Interviewer: What surface does this antibody Fv cover on its target, a MarR family transcriptional regulator from Burkholderiaceae?

Designer: A patch of helices, loops and strands, with acidic and basic side chains interspersed with leucines. Every structure and every verdict on binding here is computed, not measured.

Interviewer: The target sequence is: MDDFFSARTGHRVSETQQDSFHTMPVSELSAKQQMVMDCFDSPETLLAREDISARTNLKLSSVCGRARELLDAERLAKRGTRKCTATGKSQELLGLPVA

The starting antibody is: VH: EVQLQQFGAELVKPGASVKISCKASGYTFTSHEMDWVKQSHGKSLEWIGDINLRHGNPVYNQKFKGKATLTVDKSSSTAYMELRSLTSEDTAIYYCARPDRSGSYHWGQGTSVTVSS VL: DIVMTQSPSSLSVSAGEKVTMSCKSSQSLFQSDDGKNYLAWYQQKPGQPPKLLISGASTRASGVPDRFTGSGSGTDFTLTISSVQAEDLAVYYCQNRLDYPRTFGAGTKLELK

Here is the predicted structure of the unmutated complex.
């Protein structure tokens, strides 16, 4: 969406953008989505959802919802796994998409 | 180049607190992360935590929860670390460090904190 | 916490000699999705802050001489200095960059005879 017409001028959010509607929020992220994206300041940053929850003070359920949206929008990617030393289980990692 | 300015020395009494600063300058301060690292004399480096410079949320190494408090003043581009209830175990050099856009990693000169007995 | 183990703790060599030092992690730092090892090497000269030498186990940072080579994968990593020079007198640290806390090895001190 955000070619540079704001939502308050209106006409760019309309019909041509509806079939990409969930990808349109990629250019104008919600506040919680932006908090999640702010955790990723380098292509080398890899975080589990629990790490993002700790960094944002968002509940884990909220992080999971935002992560799903950002993965669907391709603003984040699944970036392998890491073993959690406390539980012994693999945690899925998120990061910026890589080429 | 990114420059991280720290002041060189603090002499403090046991039981007191100290607040040390790290001022960022240069054209790459758009990074959101500032790390803090402790180096005790004759010992290795320990990651204390980091803070997001945009929204001020810190994350701590469990070992340093309750000891260190990380904050940021966005208007002056300055990050702070407060160490409380100081003991001789807190005598160390404390570094701030920050990535740049090239993937390099810049360190401040460190602040030496000496807790006098 | 991922434990980083460096060996030897110190080395004493003559200028021009080849030096190899080891860093081992308690769990793999390799990520198959991008083929990278999340390990860094730092050089700390006396009285100075650490300086990044190697990222991604094998990528030299800007301005680092070709005589420094990082290698290894998974849990076993090596820093090699092909021909040691006087200015290489330092302690060398490896660091886990995969997980939090960002743990460091205890260092390998390089001394020149």
């Amino acid at each position: 969406m955000d070619d540079f017409f704001s939502a308050r001028t209106g006409h760019r959010v309309s019909e041509t953008q509806q079939d990409s509607f969930h990808t349109m929020p990629v250019s104008e992220l919600s506040a919680k989505q932006q908090m999640v994206m702010d955790c990723f300041d380098s292509p080398e940053t890899l975080l589990a959802r629990e790490d993002i929850s700790a960094r944002t003070n968002l509940k884990l359920s909220s992080v999971c919802g935002r992560a799903r949206e950002l993965l669907d929008a391709e603003r984040l990617a699944k970036r392998g796994t890491r073993k959690c030393t406390a539980t012994g289980k693999s945690q899925e990692l998120l990061g910026l998409p890589v080429a | 180049e990114v420059q991280l300015q720290q002041f060189g020395a603090e002499l403090v009494k046991p039981g007191a607190s100290v607040k040390i600063s790290c001022k960022a300058s240069g054209y790459t301060f758009t990074s959101h992360e500032m790390d803090w690292v402790k180096q005790s004399h004759g010992k290795s480096l320990e990651w204390i935590g980091d803070i997001n410079l945009r929204h001020g949320n810190p994350v701590y190494n469990q070992k340093f929860k309750g000891k260190a408090t990380l904050t940021v003043d966005k208007s002056s581009s300055t990050a702070y670390m407060e160490l409380r209830s100081l003991t001789s175990e807190d005598t160390a050099i404390y570094y701030c460090a920050r990535p740049d856009r090239s993937g390099s990693y810049h360190w401040g000169q460190g602040t030496s904190v000496t807790v006098s007995s | 916490d991922i434990v980083m183990t460096q060996s030897p703790s110190s080395l004493s060599v003559s200028a021009g000699e080849k030096v190899t030092m080891s860093c081992k992690s308690s769990q793999s730092l390799f990520q198959s999705d991008d083929g990278k090892n999340y390990l860094a090497w730092y050089q700390q000269k006396p009285g100075q802050p650490p300086k990044l030498l190697i990222s991604g186990a094998s990528t030299r940072a800007s301005g680092v001489p070709d005589r420094f080579t990082g290698s290894g994968s998974g849990t076993d990593f090596t820093l090699t200095i092909s021909s040691v020079q006087a200015e290489d007198l330092a302690v060398y640290y490896c660091q886990n960059r995969l997980d939090y806390p960002r743990t460091f090895g205890a260092g390998t001190k390089l001394e020149l005879k």

Designer: Numbering runs sequentially along each chain. Antibody residues are marked heavy or light, and the rest are the target's. Each candidate is compared with the parent, the best design so far.

Interviewer: If light D99G went into CDR-L3, would the predicted complex be more or less stable?

Designer: More stable, so this becomes the parent. The aspartate packs against R82 and forms a salt bridge with it, whereas glycine only grazes it. Light Q31 also loses a hydrogen bond to the R79 backbone, but light Q27 now rests against K83 and bonds to its backbone. Glycine may let the loops settle in a way that outweighs the losses.

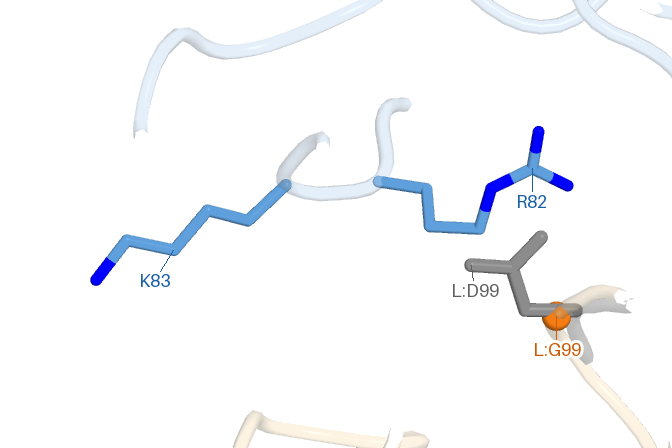
Light D99G near R82 and K83, with the old side chain gray, the new one orange and target residues blue. Each close-up shows one of several predicted models, with close polar atoms joined by dashes; the text counts only contacts that most of the models share.

Interviewer: Assume light Y100L were introduced next door. Is binding predicted to drop?

Designer: Yes, sharply. Tyrosine lies against L47 and hydrogen-bonds to R55. Leucine, shorter and without a hydroxyl, does neither, and instead puts a nonpolar group against the charged D51.

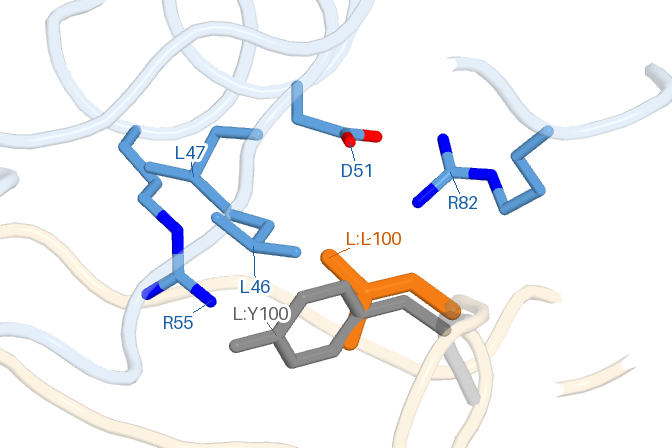
Light Y100L with L47, D51 and R55.

Interviewer: Briefly: light Q27L, in CDR-L1, and binding?

Designer: No real predicted effect, so the parent stays. Leucine gives up glutamine's hydrogen bond to the K83 backbone but still leans on that residue, which suggests the bond is dispensable.

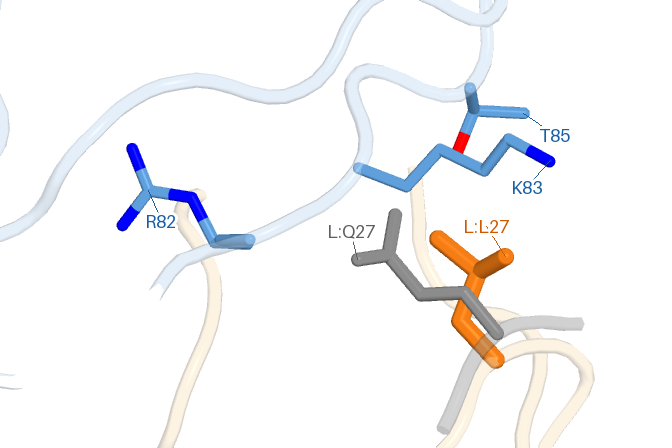
Light Q27L with R82, K83 and T85.

Interviewer: Is the light Y100R variant expected to bind more tightly than the parent?

Designer: No, predicted binding is far weaker, and no reliable pose emerges. Arginine would replace the ring beside L47 with a positive charge near R55, so repulsion is plausible, though unconfirmed.

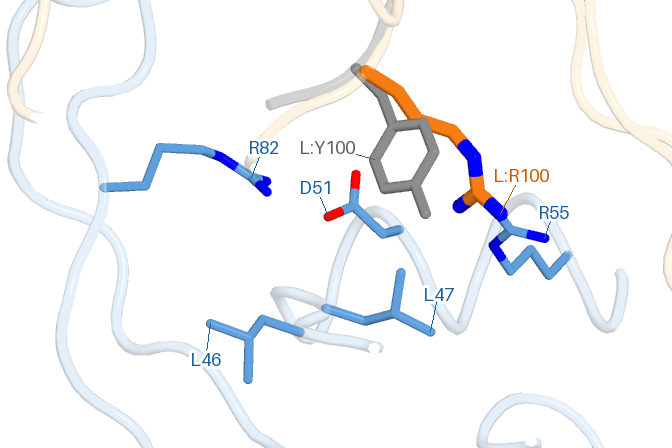
Light Y100R overlaid on the parent's pose, with L47, R55 and R82.

Interviewer: Is the interaction likely to be reinforced by light G99Q?

Designer: No, it's likely undermined, and badly. Glycine scarcely reaches R82, and with glutamine the placement of the antibody becomes uncertain. Since aspartate also trails glycine, I infer that this spot favors minimal bulk or a flexible backbone.

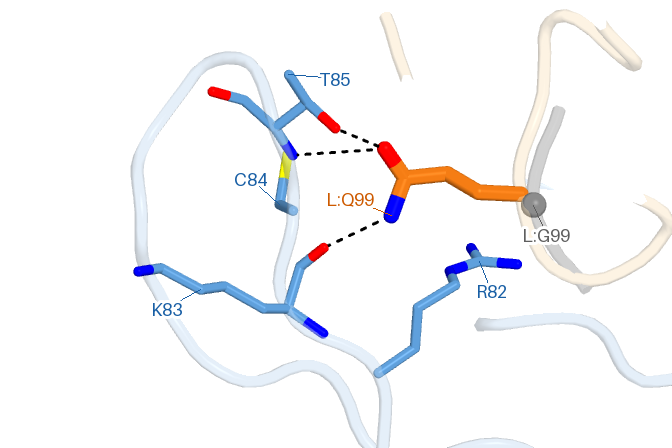
Light G99Q with R82, K83 and T85.

Interviewer: Assess whether heavy D50N, in CDR-H2, damages binding.

Designer: It does; predicted binding suffers. Aspartate forms a salt bridge with the helical residue R55, while asparagine, similar in size but neutral, hardly meets it. Heavy V59 gains packing on A54, without making up the difference. The charge seems to be what matters.

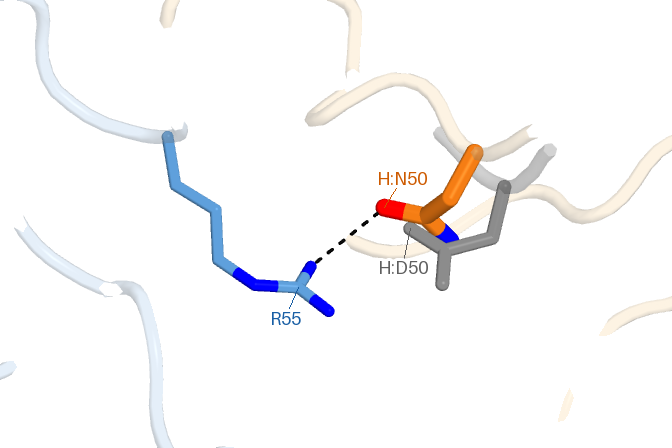
Heavy D50N with R55.

Interviewer: With light Y38W in CDR-L1, would the complex be more or less stable?

Designer: Much less stable in the prediction. Tyrosine nestles against the loop residues E44 and L46. The larger tryptophan may not fit there, but without a trustworthy pose that remains a guess.

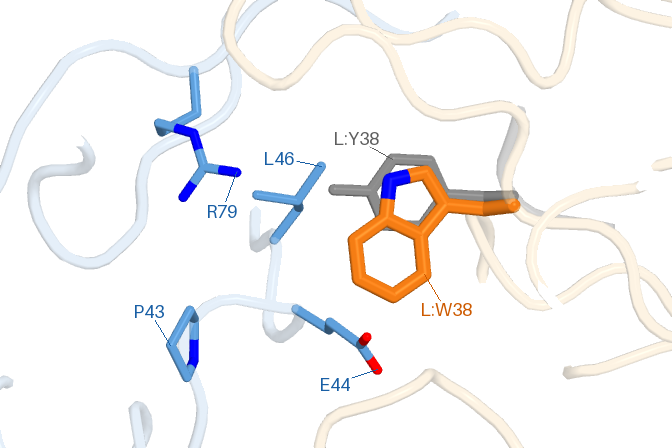
Light Y38W overlaid on the parent's pose, with E44, L46 and R79.

Interviewer: Suppose light Y100G were introduced. Is binding predicted to drop?

Designer: Yes, it drops. The L47 packing and R55 hydrogen bond give way to faint contacts. Elsewhere, heavy N57 bonds to the T56 backbone, the heavy R101 backbone bonds to S42, and light I2 meets R82. These may cushion the loss of the ring.

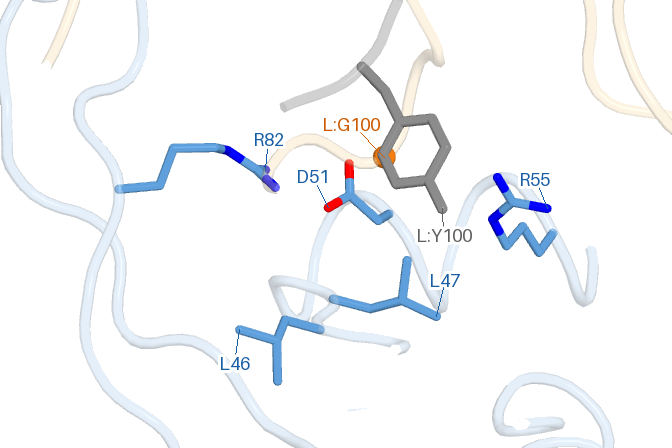
Light Y100G with L47, D51, R55 and R82.

Interviewer: Briefly: heavy H32R, in CDR-H1?

Designer: Essentially no effect on predicted binding, and it isn't kept. In the parent, heavy H32 has a backbone hydrogen bond with D41. Arginine might seem suited to this acidic stretch, but it only brushes D38, F40 and D41, forming no salt bridge.

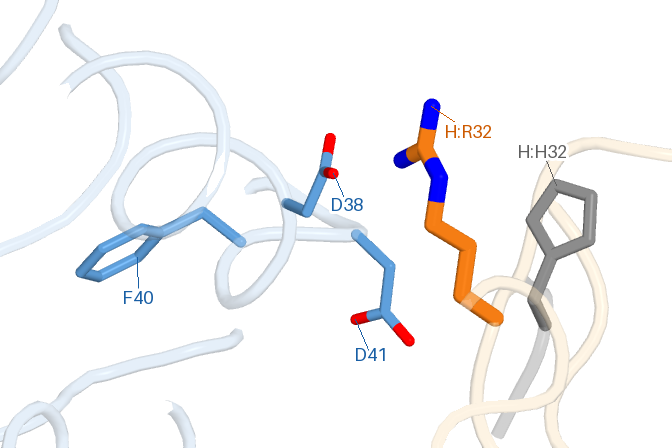
Heavy H32R with D38, F40 and D41.

Interviewer: Does the light Y100A variant bind more tightly than the parent in the model?

Designer: No, modelled binding is much weaker. A methyl group replaces neither the L47 packing nor the bond to R55. Heavy S31 gains a hydrogen bond to D41, but heavy H55 leaves D38, and light R102 sits near the similarly charged R55. That repulsion might help explain why alanine fares worse than glycine.

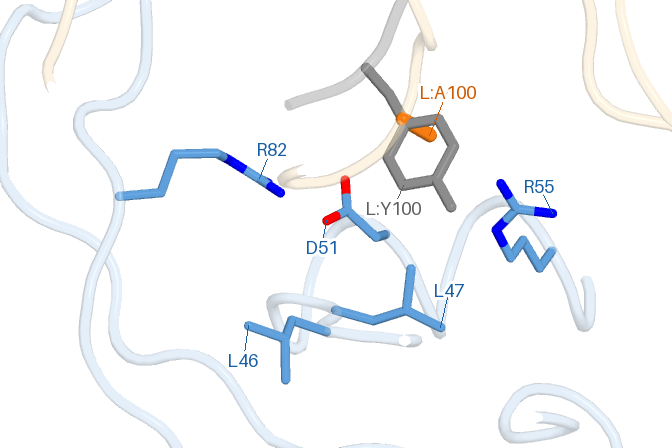
Light Y100A with L47, D51, R55 and R82.

Interviewer: Is light Y100Q likely to reinforce the interaction?

Designer: No, it's predicted to weaken it. Glutamine's amide preserves a hydrogen bond to R55, but the packing on L47 goes. Apparently the bond alone isn't enough, and the aromatic ring contributes too.

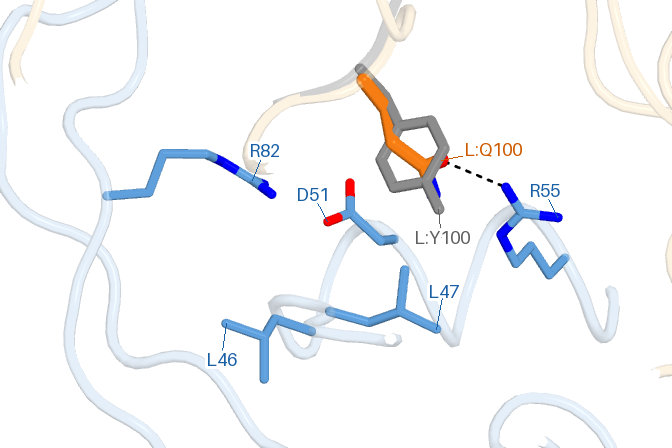
Light Y100Q with L47, D51 and R55.

Interviewer: Assess whether light Q27R damages binding.

Designer: It does; predicted binding suffers severely, and no dependable pose remains. Glutamine lies along K83 and bonds to its backbone. Neutral leucine is tolerated, so a positive charge beside R82 and K83 is a plausible culprit.

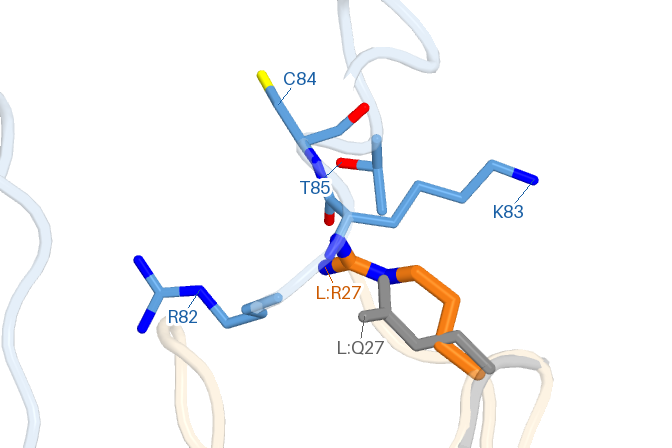
Light Q27R overlaid on the parent's pose, with R82, K83 and T85.

Interviewer: If heavy E33W went into CDR-H1, would the complex be more or less stable?

Designer: More stable, as predicted, and the swap joins light D99G in the new parent. Glutamate makes only marginal contact with D41, another acid. Tryptophan packs against C39 and R55 and hydrogen-bonds to the D38 backbone, although heavy H55 loses its contact with D38. The broad indole probably fills underused space between the helices, and removing a negative charge near D41 may help.

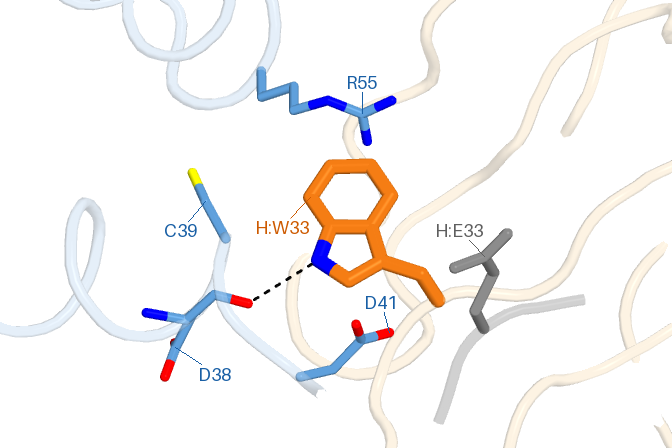
Heavy E33W with D38, C39, D41 and R55.

Interviewer: Assume light Y100L were introduced into this parent. Is binding predicted to drop?

Designer: Yes, steeply again. Here tyrosine packs on both L47 and R55 and bonds to the latter, while leucine rests on D51 instead. Heavy S31 picks up packing and a hydrogen bond with D41, but neither that nor the tryptophan compensates.

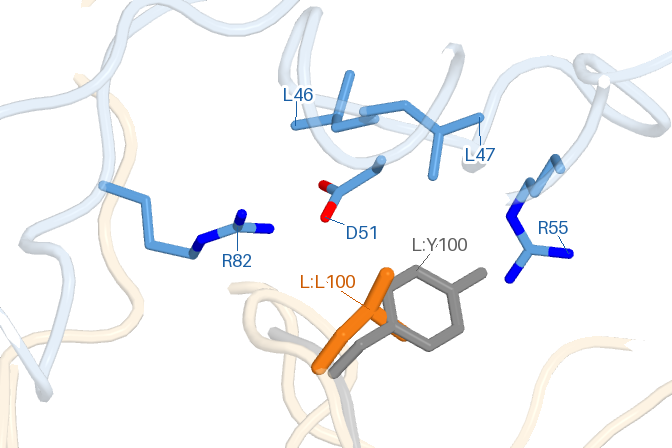
Light Y100L in the heavy W33 background, with L47, D51 and R55.

Interviewer: Briefly: light D33S, in CDR-L1, and binding?

Designer: About level in the prediction, so the aspartate stays. Serine trades the salt bridge with R79 for a hydrogen bond to its backbone, and still packs against it. Light D34 also pairs with R79 in the parent, which may make this charge expendable.

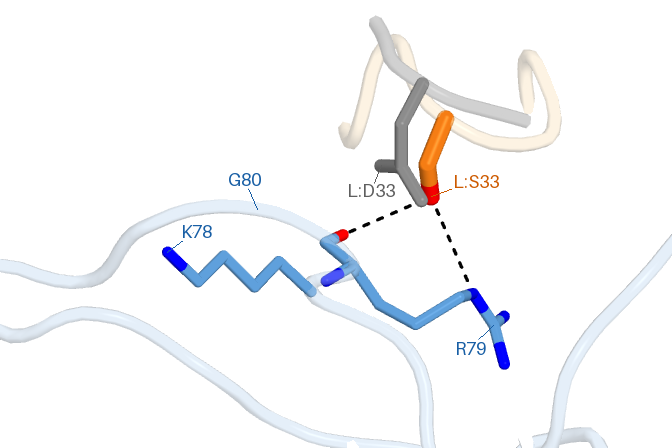
Light D33S with K78, R79 and G80.

Interviewer: Is the light L98A variant, in CDR-L3, expected to bind more tightly?

Designer: No, predicted binding is far weaker. The backbone hydrogen bond to R82 survives, but leucine's packing on that residue disappears. So do the hydrogen bonds from light D1 to T85 and light Q31 to T81. Heavy S31 bonds to D41 and heavy R54 packs on D38, without restoring the balance. Leucine probably helps seat the light chain against the strand.

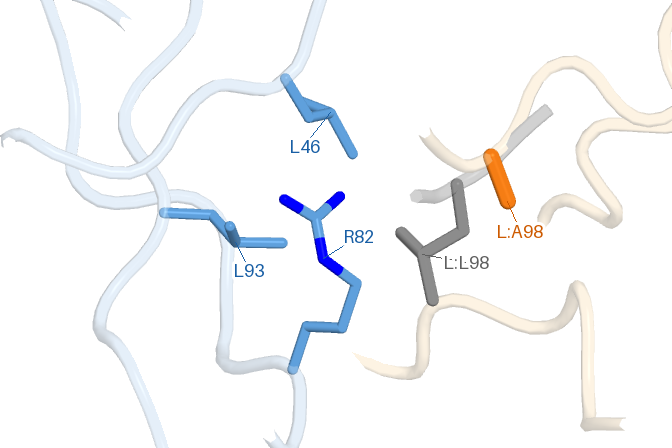
Light L98A with L46, R82 and L93.

Interviewer: Which design comes out best overall?

Designer: The one combining light D99G and heavy E33W. It's predicted to bind far better than the start, with a confidently modelled interface. Its sequence is: VH: EVQLQQFGAELVKPGASVKISCKASGYTFTSHWMDWVKQSHGKSLEWIGDINLRHGNPVYNQKFKGKATLTVDKSSSTAYMELRSLTSEDTAIYYCARPDRSGSYHWGQGTSVTVSS VL: DIVMTQSPSSLSVSAGEKVTMSCKSSQSLFQSDDGKNYLAWYQQKPGQPPKLLISGASTRASGVPDRFTGSGSGTDFTLTISSVQAEDLAVYYCQNRLGYPRTFGAGTKLELK

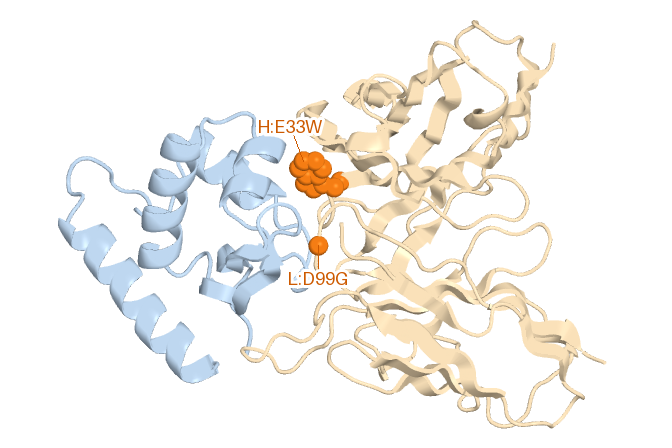
The final complex, with the target pale blue, the antibody pale orange and the changed side chains as orange spheres.

Interviewer: So what does this target want from a binder?

Designer: The predictions favor surrounding R55 with an acid at heavy 50, tryptophan at heavy 33, and tyrosine at light 100, whose ring also covers L47. Along R82 and K83, they favor leucine's bulk at light 98, glycine at light 99 and a neutral residue at light 27. Light 38 prefers tyrosine to tryptophan against E44 and L46. Salt bridges from heavy R54 to D38, light D34 to R79 and light K36 to E44 persist, though no swap tests them. Heavy 32 and light 33 tolerate the alternatives tried.

The predictions argue against arginine at light 27 or 100, extra bulk at light 38 or 99, neutralizing heavy D50, and trimming light L98 or Y100.